Designing an antibody Fv against a creatinase N-terminal domain-containing protein

A surface that mixes charged and nonpolar side chains poses a double problem: a binder must cover the nonpolar patches while giving polar groups partners to replace the water they lose. The target, a creatinase N-terminal domain-containing protein from a Dehalococcoidia bacterium, presents such a surface across helices, loops and a strand.

Target sequence, possibly one domain of the protein: MANRLERLRSQLAQSGLDAILISQGENRRYLSGFTGSAGFLLISHDRAILATDFRYVEQARAEAPDFEIVRMQGAPSEWFPTLVSDLDVQKLGFEG

Starting Fv: VH: EVKLHQSGAELVNPGASVKISCKAPGYRKSYVPIEWVKQRPGHGLEWIGEINIYFGATNYNEKFKDKATFTADTSSNTAYMQLSSLTSDDSAVYYCAKDALFYWGQGTTVTVSS VL: DIELTQSPSSMYASLGERVTITCKASQDIDGFLNWFQQKPGKSPKTLIYHTSRLKDGVPSRFSGSGSGQDYSLIISSLEFEDMGIYYCLQGNELPVTFGGGTKLELK

Co-folded model of the target and the binder:
Amino acid sequence: MANRLERLRSQLAQSGLDAILISQGENRRYLSGFTGSAGFLLISHDRAILATDFRYVEQARAEAPDFEIVRMQGAPSEWFPTLVSDLDVQKLGFEG
Amino acid sequence: EVKLHQSGAELVNPGASVKISCKAPGYRKSYVPIEWVKQRPGHGLEWIGEINIYFGATNYNEKFKDKATFTADTSSNTAYMQLSSLTSDDSAVYYCAKDALFYWGQGTTVTVSS
Amino acid sequence: DIELTQSPSSMYASLGERVTITCKASQDIDGFLNWFQQKPGKSPKTLIYHTSRLKDGVPSRFSGSGSGQDYSLIISSLEFEDMGIYYCLQGNELPVTFGGGTKLELK
């Protein structure tokens, strides 16, 4: 899993992106080890975020120890901009 | 091991308000809410609700929406719960907790005098 | 709200005995059931989360099982330090709700 993050970050640098959003469950599991049914990853050059809902906090912490856990709560407009600003992300990529 | 530190015991008059604090470890940002739980002898445990210190987002158990008010201070990494219009039914031990009730504060006893 | 019914409400058991405590939910909670222990005057301690996952540092004599609405906590061989009150809680839906507790006392 560390190799997968390192390769992804190399691709970010080559593409001029600050971070990538990973929303597909198979890709989320592949990159983080998290097996829960809800959430996404936000991965920058030096940060790795796993955002999930209230059911999965304990599982996320156990399965994805290298990720910082964000509890999704309410509308994304209430927390996502603050998170993106905190990571200093200007250019965001997506899967697919 | 995460240690949550709560403010001390309170003895208060009926009809008054009380504000309980819960300080989380301050070295890293945490995007996971602080939760509040009430425990009365003979009445078990009740989840009051939660607040995310950094996002300010709250969820209240409907039972407590007119009793409890959550606030937070991001700079001190501290969550607060204010209990209003106190009655004898509010006499309890109040816990803060984190990570889906994995880590608990030491508890704050509130006693509402008759 | 999801109601959790614990059984028994209290029990006496001997050292070395196998102890089983049950928790029944009012609806399917999809395995989002945790167990915690509380000793007099102390904060709760989580033992098991998501039905059967042991929290780090919890002795292996503790185990959990169940699915749907029916869940169990098992202590395979009771030790003196296991005395206290055991609670289940569900994290499938907000608000989080708790079982009524099971007081475990030495016979």
């Amino acid at each position: 899993m560390a190799n997968r993050l390192e390769r992804l970050r190399s691709q970010l640098a080559q593409s001029g992106l600050d971070a990538i959003l990973i929303s597909q469950g198979e890709n989320r599991r592949y990159l983080s080890g998290f097996t829960g049914s809800a959430g996404f990853l936000l991965i920058s050059h030096d940060r790795a975020i796993l955002a999930t809902d209230f059911r999965y906090v304990e599982q996320a912490r156990a399965e994805a120890p290298d990720f910082e856990i964000v509890r999704m709560q309410g509308a994304p407009s209430e927390w996502f901009p603050t998170l993106v600003s905190d990571l200093d992300v200007q250019k965001l990529g997506f899967e697919g | 091991e995460v240690k949550l530190h709560q403010s001390g015991a309170e003895l208060v008059n009926p009809g008054a308000s009380v504000k309980i604090s819960c300080k989380a470890p301050g070295y890293r940002k945490s995007y996971v809410p602080i939760e509040w739980v009430k425990q009365r002898p003979g009445h078990g445990l009740e989840w009051i609700g939660e607040i995310n210190i950094y996002f300010g987002a709250t969820n209240y158990n409907e039972k407590f929406k007119d009793k409890a008010t959550f606030t937070a201070d991001t700079s001190s990494n501290t969550a607060y719960m204010q209990l209003s219009s106190l009655t004898s039914d509010d006499s309890a031990v109040y816990y803060c907790a984190k990570d889906a009730l994995f880590y608990w504060g030491q508890g704050t006893t509130v006693t509402v005098s008759s | 709200d999801i109601e959790l019914t614990q059984s028994p409400s209290s029990m006496y058991a001997s050292l070395g005995e196998r102890v089983t405590i049950t928790c029944k939910a009012s609806q399917d909670i999809d395995g989002f059931l945790n167990w915690f222990q509380q000793k007099p005057g102390k904060s709760p301690k989580t033992l098991i989360y998501h039905t059967s996952r042991l929290k780090d540092g919890v002795p292996s004599r503790f185990s959990g099982s169940g699915s749907g609405q029916d869940y169990s906590l098992i202590i395979s061989s009771l030790e003196f330090e296991d005395m206290g009150i055991y609670y289940c809680l569900q994290g499938n839906e907000l608000p989080v709700t708790f079982g009524g507790g099971t007081k475990l006392e030495l016979k």

The prefixes H: and L: mark the binder's heavy and light chains, and residues without a prefix belong to the target. Numbering runs sequentially along each chain and follows no antibody scheme. Nothing here is measured: the structures are computed, and each binding change reflects how a model rates that variant's interface. Every variant is made from, and compared with, the best design so far, called the reference.

1. H:p.Phe55Asp puts a short acid in CDR-H2, replacing a ring that rests against Val70, Trp79 and Thr82. The mutation is predicted to be severely damaging. The aspartate finds no lasting contact with the target, probably because it is too short and too polar for this largely hydrophobic patch.

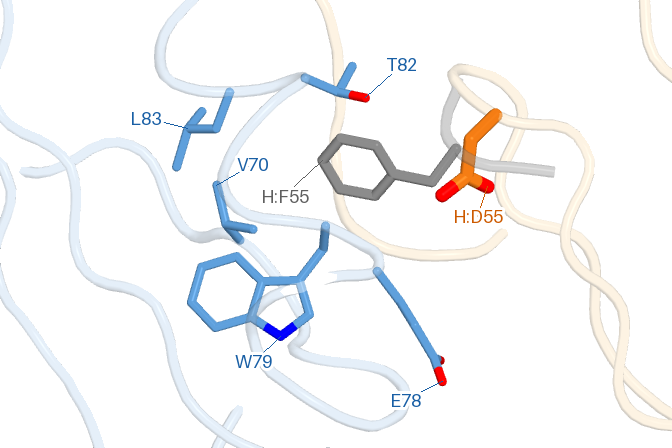
H:p.Phe55Asp beside Val70, Trp79 and Thr82, with the old side chain gray, the new one orange and target residues blue. The close-ups each come from a single predicted structure, whose polar contacts are dashed; only those that persist from model to model count as bonds in the text.

2. In CDR-H3, H:p.Phe102Thr replaces a ring that lies against Glu58. This variant is predicted to bind worse. Threonine forms a hydrogen bond to the same glutamate, but that bond must compete with water and apparently does not repay the loss of the ring's broad surface.

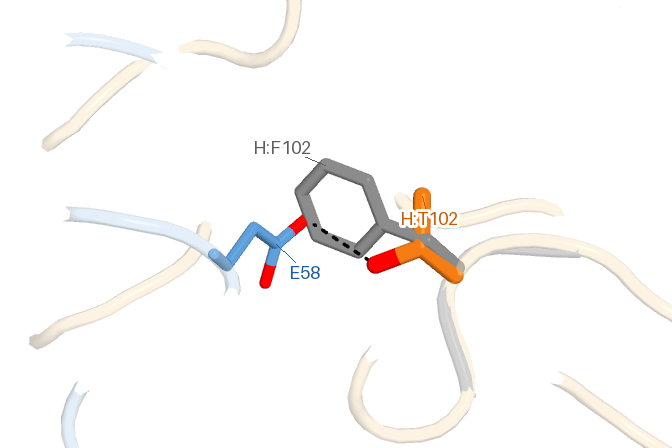
H:p.Phe102Thr with the target's Glu58.

3. L:p.Phe32Tyr adds a hydroxyl to the CDR-L1 ring that contacts Arg55 and Tyr56. The addition is expected to hurt greatly. The variant cannot be placed reliably on the target, so no contacts are available to explain the result.

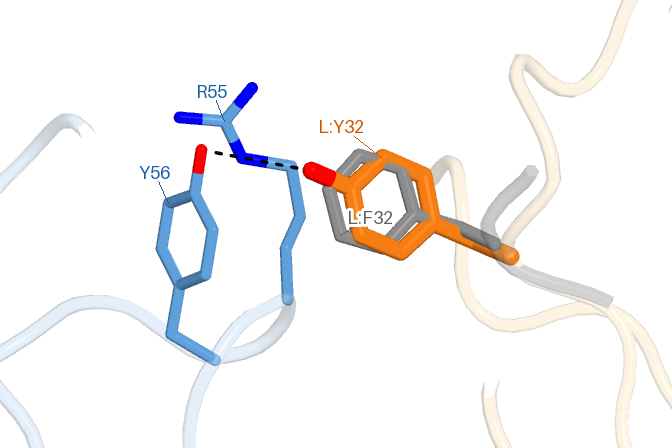
L:p.Phe32Tyr near Arg55 and Tyr56.

4. H:p.Tyr31Gln alters a CDR-H1 residue with several roles: the tyrosine packs against Val70 and Leu83, hydrogen-bonds to Asp86 and pairs its backbone with that of Arg71. The mutation is predicted to be harmful. Glutamine keeps the Val70 and Arg71 contacts and adds a backbone bond to Ile69, while other binder residues gain contacts with Phe54 and Gln73. Losing its interactions with Leu83 and Asp86 seems to outweigh these gains.

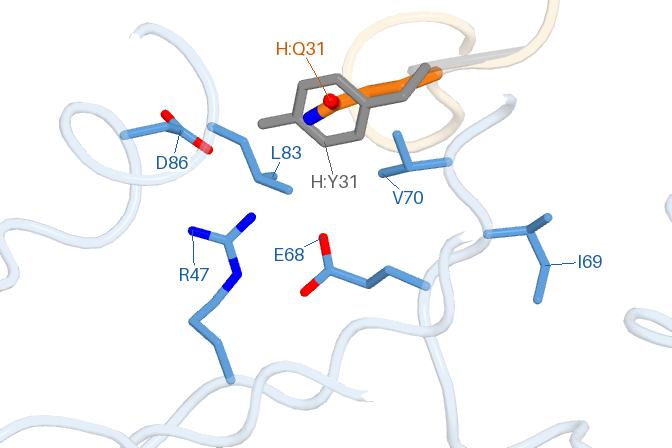
H:p.Tyr31Gln among Ile69, Val70, Leu83 and Asp86.

5. H:p.Tyr31Phe removes only the hydroxyl of the same tyrosine, the group that bonds to Asp86. The variant is predicted to bind worse, leaving the starting design as the reference. The ring still meets Val70 and Leu83, and the backbone still pairs with Arg71. Both replacements at this position lose the bond to Asp86, which suggests that the hydroxyl itself matters.

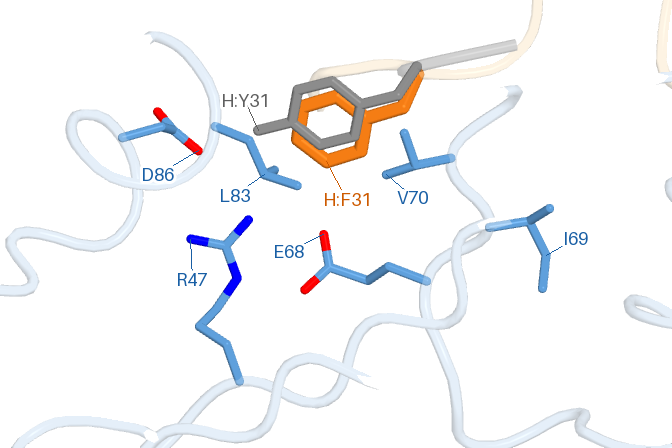
H:p.Tyr31Phe among Val70, Leu83 and Asp86.

6. H:p.Ala100Ser adds a hydroxyl to a CDR-H3 residue that only grazes Val57 and Glu58. It is expected to help, and this variant becomes the reference. Serine hydrogen-bonds to the backbone of Phe54, and neighboring H:Asp99 settles against Arg61. The likely benefit is that a backbone polar group gains a partner with very little added bulk.

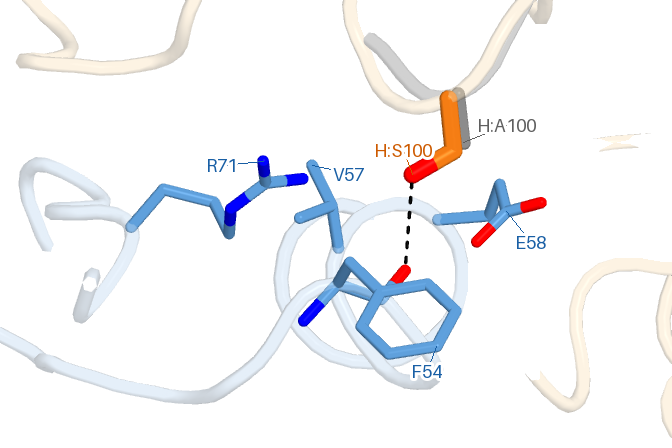
H:p.Ala100Ser with Phe54, Val57, Glu58 and Arg71.

7. In CDR-L3, L:p.Leu94Ser shrinks a side chain that leans on Phe54. The mutation is predicted to be tolerated, with no real change in binding, and is not kept. Serine only brushes the ring, and H:Asp99 loses its packing against Arg61. The leucine's contact therefore appears to contribute little.

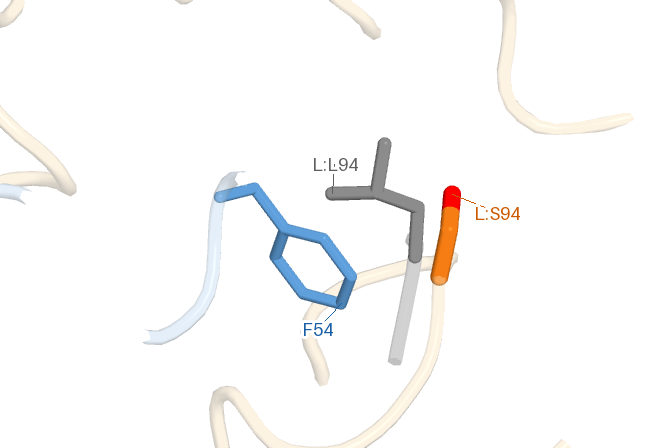
L:p.Leu94Ser next to Phe54.

8. H:p.Pro33Gln replaces a CDR-H1 proline that sits against Arg71. The variant is predicted to bind worse. Glutamine retains that contact and bonds to Gln73, but H:Tyr31 loses its backbone bond to Arg71, H:Val32 leaves Ile69 and H:Tyr54 leaves Thr82. Proline restricts backbone rotation, so it may hold the loop in a shape that fits the target strand.

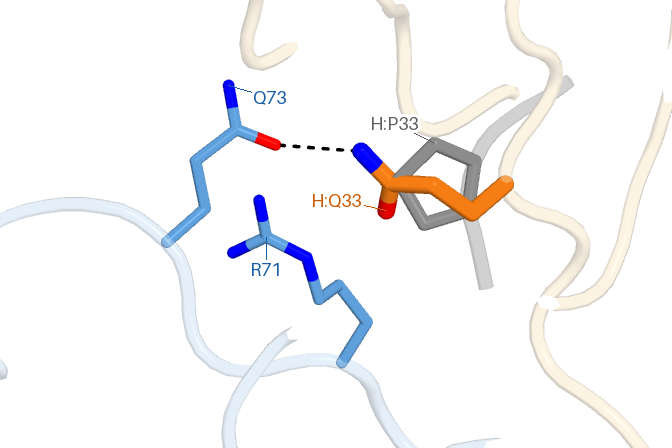
H:p.Pro33Gln beside Arg71 and Gln73.

9. H:p.Ala57Leu enlarges a CDR-H2 side chain that, in the reference, scarcely reaches Gln73. The mutation is predicted to be advantageous and is carried forward. Leucine packs against Gln73, Glu78 and Trp79, although H:Asp99 loses its packing against Arg61. A plausible reading is that alanine is too short to engage this part of the target well.

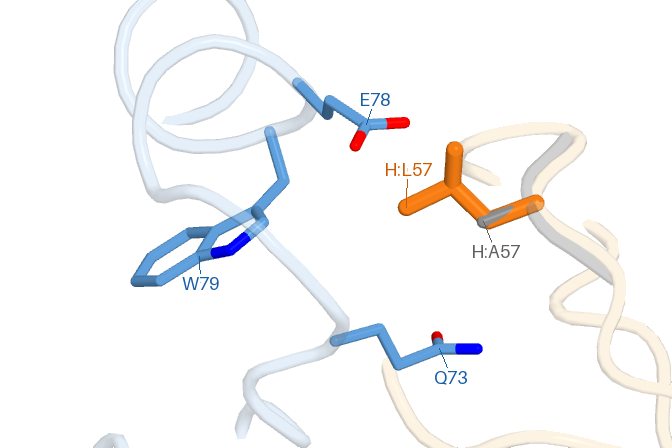
H:p.Ala57Leu with Gln73, Glu78 and Trp79.

10. L:p.Glu93Trp puts a large aromatic group in CDR-L3, where glutamate makes only glancing contact with Phe54. This is expected to hurt. Tryptophan finds no stable partner on the target. Elsewhere, CDR-H1 gains some packing, but L:Asn34 loses its hydrogen bond to Glu58, and H:Asp99 comes close to that like-charged residue. The cost may thus be indirect, arising from poorer surroundings for Glu58.

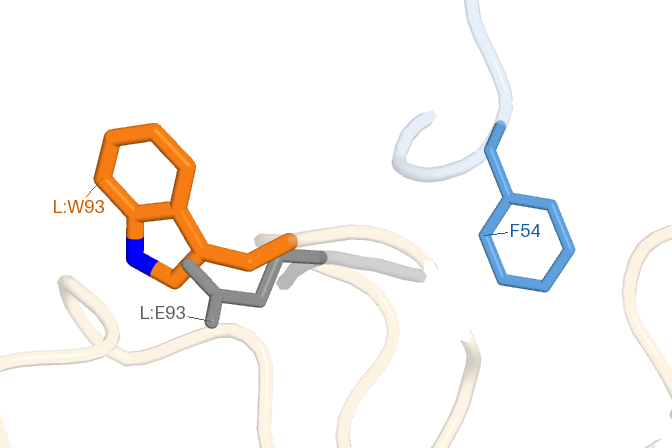
L:p.Glu93Trp and the target's Phe54.

11. H:p.Phe55Glu replaces the ring on Val70, Trp79 and Thr82 with an acid one carbon longer than aspartate. The variant is predicted to bind far worse. Glutamate touches only Trp79, while H:Tyr54 loses its hold on Asp86 and H:Tyr31 loses a bond to Arg47. Taken together, the two acids suggest that this patch needs nonpolar bulk, which extra reach cannot replace.

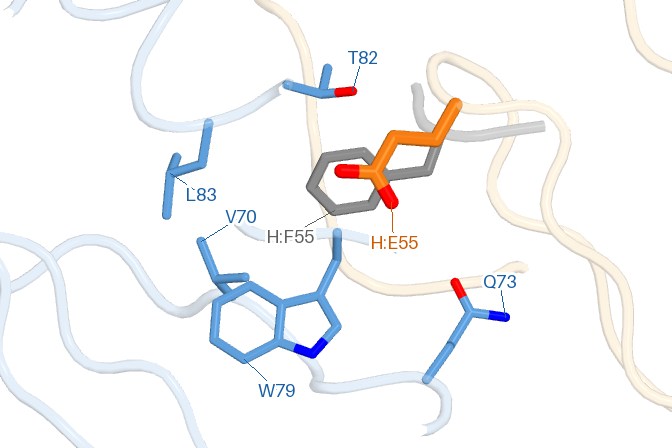
H:p.Phe55Glu beside Val70, Trp79 and Thr82.

12. H:p.Arg28Lys swaps one positive side chain for another in CDR-H1, where the arginine lies near the like-charged Arg47. The exchange is predicted to be harmless but no improvement, so the reference stands. Lysine has no persistent target contact, and some packing appears elsewhere on Phe54 and Arg61. Any repulsion between the two arginines is probably minor.

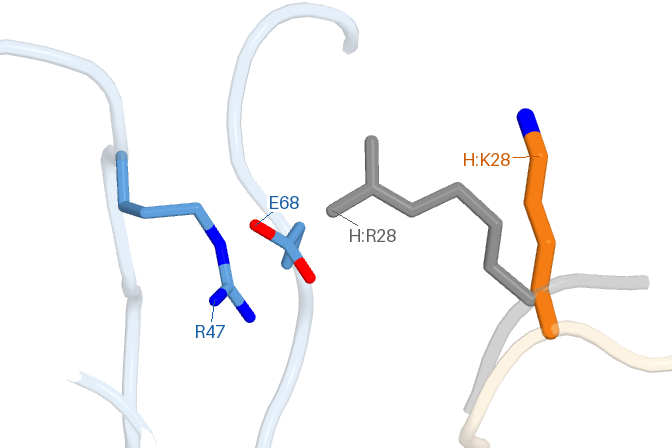
H:p.Arg28Lys with Arg47 and Glu68.

13. In CDR-H2, H:p.Tyr54His replaces a tyrosine that lies against Thr82 and Asp86 and hydrogen-bonds to the latter. This variant is predicted to bind better and becomes the reference. Histidine keeps a bond to Asp86 without the packing, and H:Tyr31 loses its bond to Arg47. The smaller ring may reach the carboxylate more comfortably, but the contacts alone do not explain the gain.

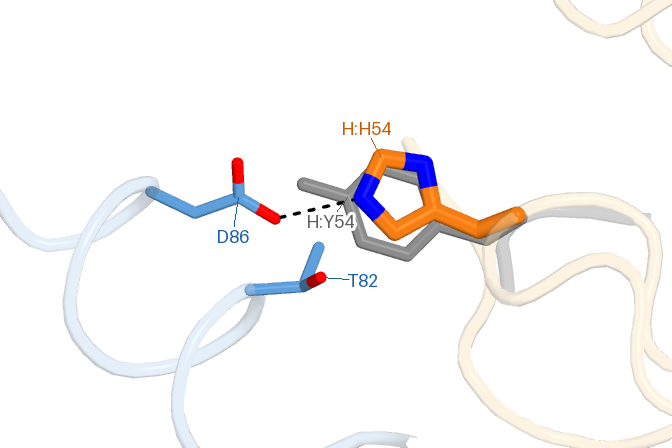
H:p.Tyr54His near Thr82 and Asp86.

14. H:p.Phe102Lys places a positive charge where the CDR-H3 ring meets Glu58. It is predicted to be highly damaging. Lysine touches the glutamate without forming a salt bridge, and L:His50 loses its packing on Tyr56 and its bonds to Gln59 and the Arg55 backbone. Considered alongside threonine, this suggests that the ring provides a shape that polar side chains do not, perhaps also supporting the adjacent light chain.

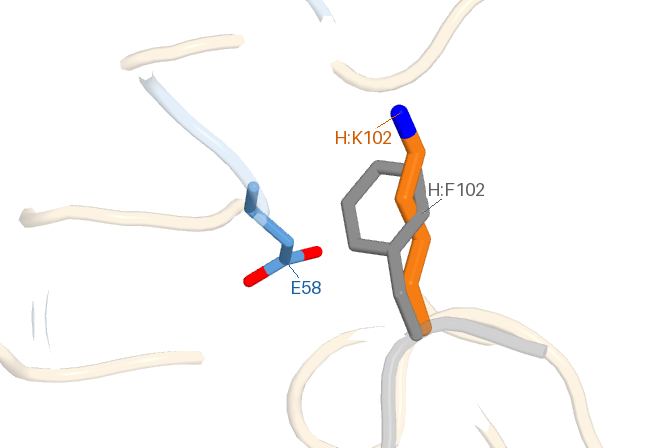
H:p.Phe102Lys next to Glu58.

15. H:p.Leu57Thr substitutes a smaller, polar residue for the leucine on Gln73, Glu78 and Trp79. The variant is predicted to bind about equally well, and leucine stays. Threonine trades the packing for a hydrogen bond to Gln73, which also switches partners from H:Asn52 to H:Glu50. Either packing or hydrogen bonding seems to serve here, whereas alanine's side chain offers little of the first and none of the second.

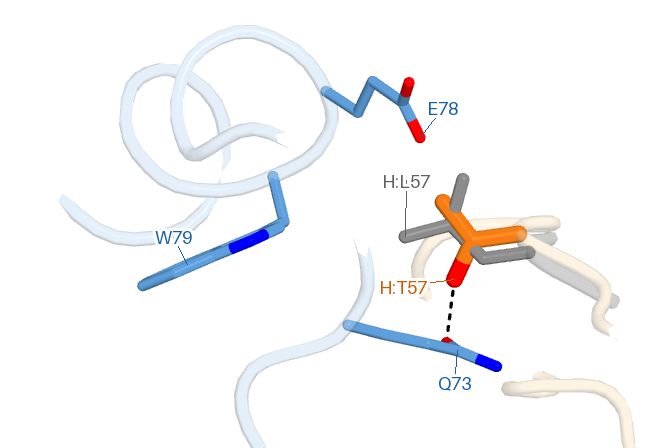
H:p.Leu57Thr with Gln73, Glu78 and Trp79.

The best design combines H:p.Ala100Ser, H:p.Ala57Leu and H:p.Tyr54His, and is predicted to bind far better than the starting Fv.

Final Fv: VH: EVKLHQSGAELVNPGASVKISCKAPGYRKSYVPIEWVKQRPGHGLEWIGEINIHFGLTNYNEKFKDKATFTADTSSNTAYMQLSSLTSDDSAVYYCAKDSLFYWGQGTTVTVSS VL: DIELTQSPSSMYASLGERVTITCKASQDIDGFLNWFQQKPGKSPKTLIYHTSRLKDGVPSRFSGSGSGQDYSLIISSLEFEDMGIYYCLQGNELPVTFGGGTKLELK

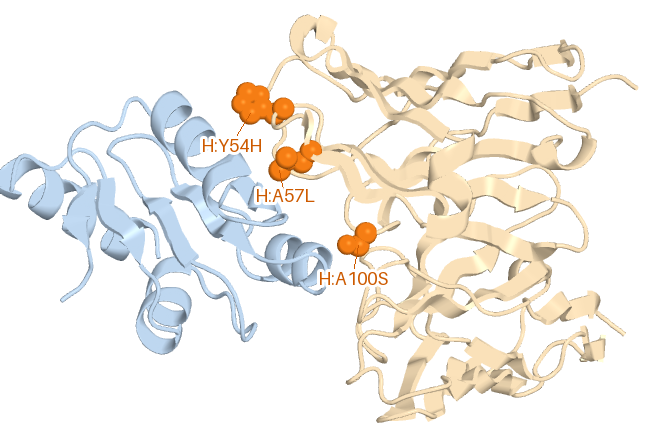
The final complex, with the target pale blue, the binder pale orange and the side chains that differ from the start as orange spheres.

The predictions favor a binder built around aromatic residues: H:Phe55 on the Val70 and Trp79 patch, H:Phe102 against Glu58, L:Phe32 against Arg55 and Tyr56, and H:Tyr31 with its hydroxyl on Asp86. H:Pro33 appears to support backbone pairing with the target strand. Modelled salt bridges from H:Lys29 to Asp86, H:Glu50 to Arg71, H:Asp99 to Arg61 and L:Arg53 to Glu63 accompany these contacts, although no variant tests them directly.

Around this core, the predictions favor a small hydrogen-bonding residue at H:100, histidine at H:54, and leucine or threonine at H:57, with some latitude at H:28 and L:94. They argue against acids at H:55, polar or charged replacements at H:102, glutamine at H:33 and tryptophan at L:93. Even a single hydroxyl deserves care: the predictions favor keeping it at H:31 and leaving it off at L:32.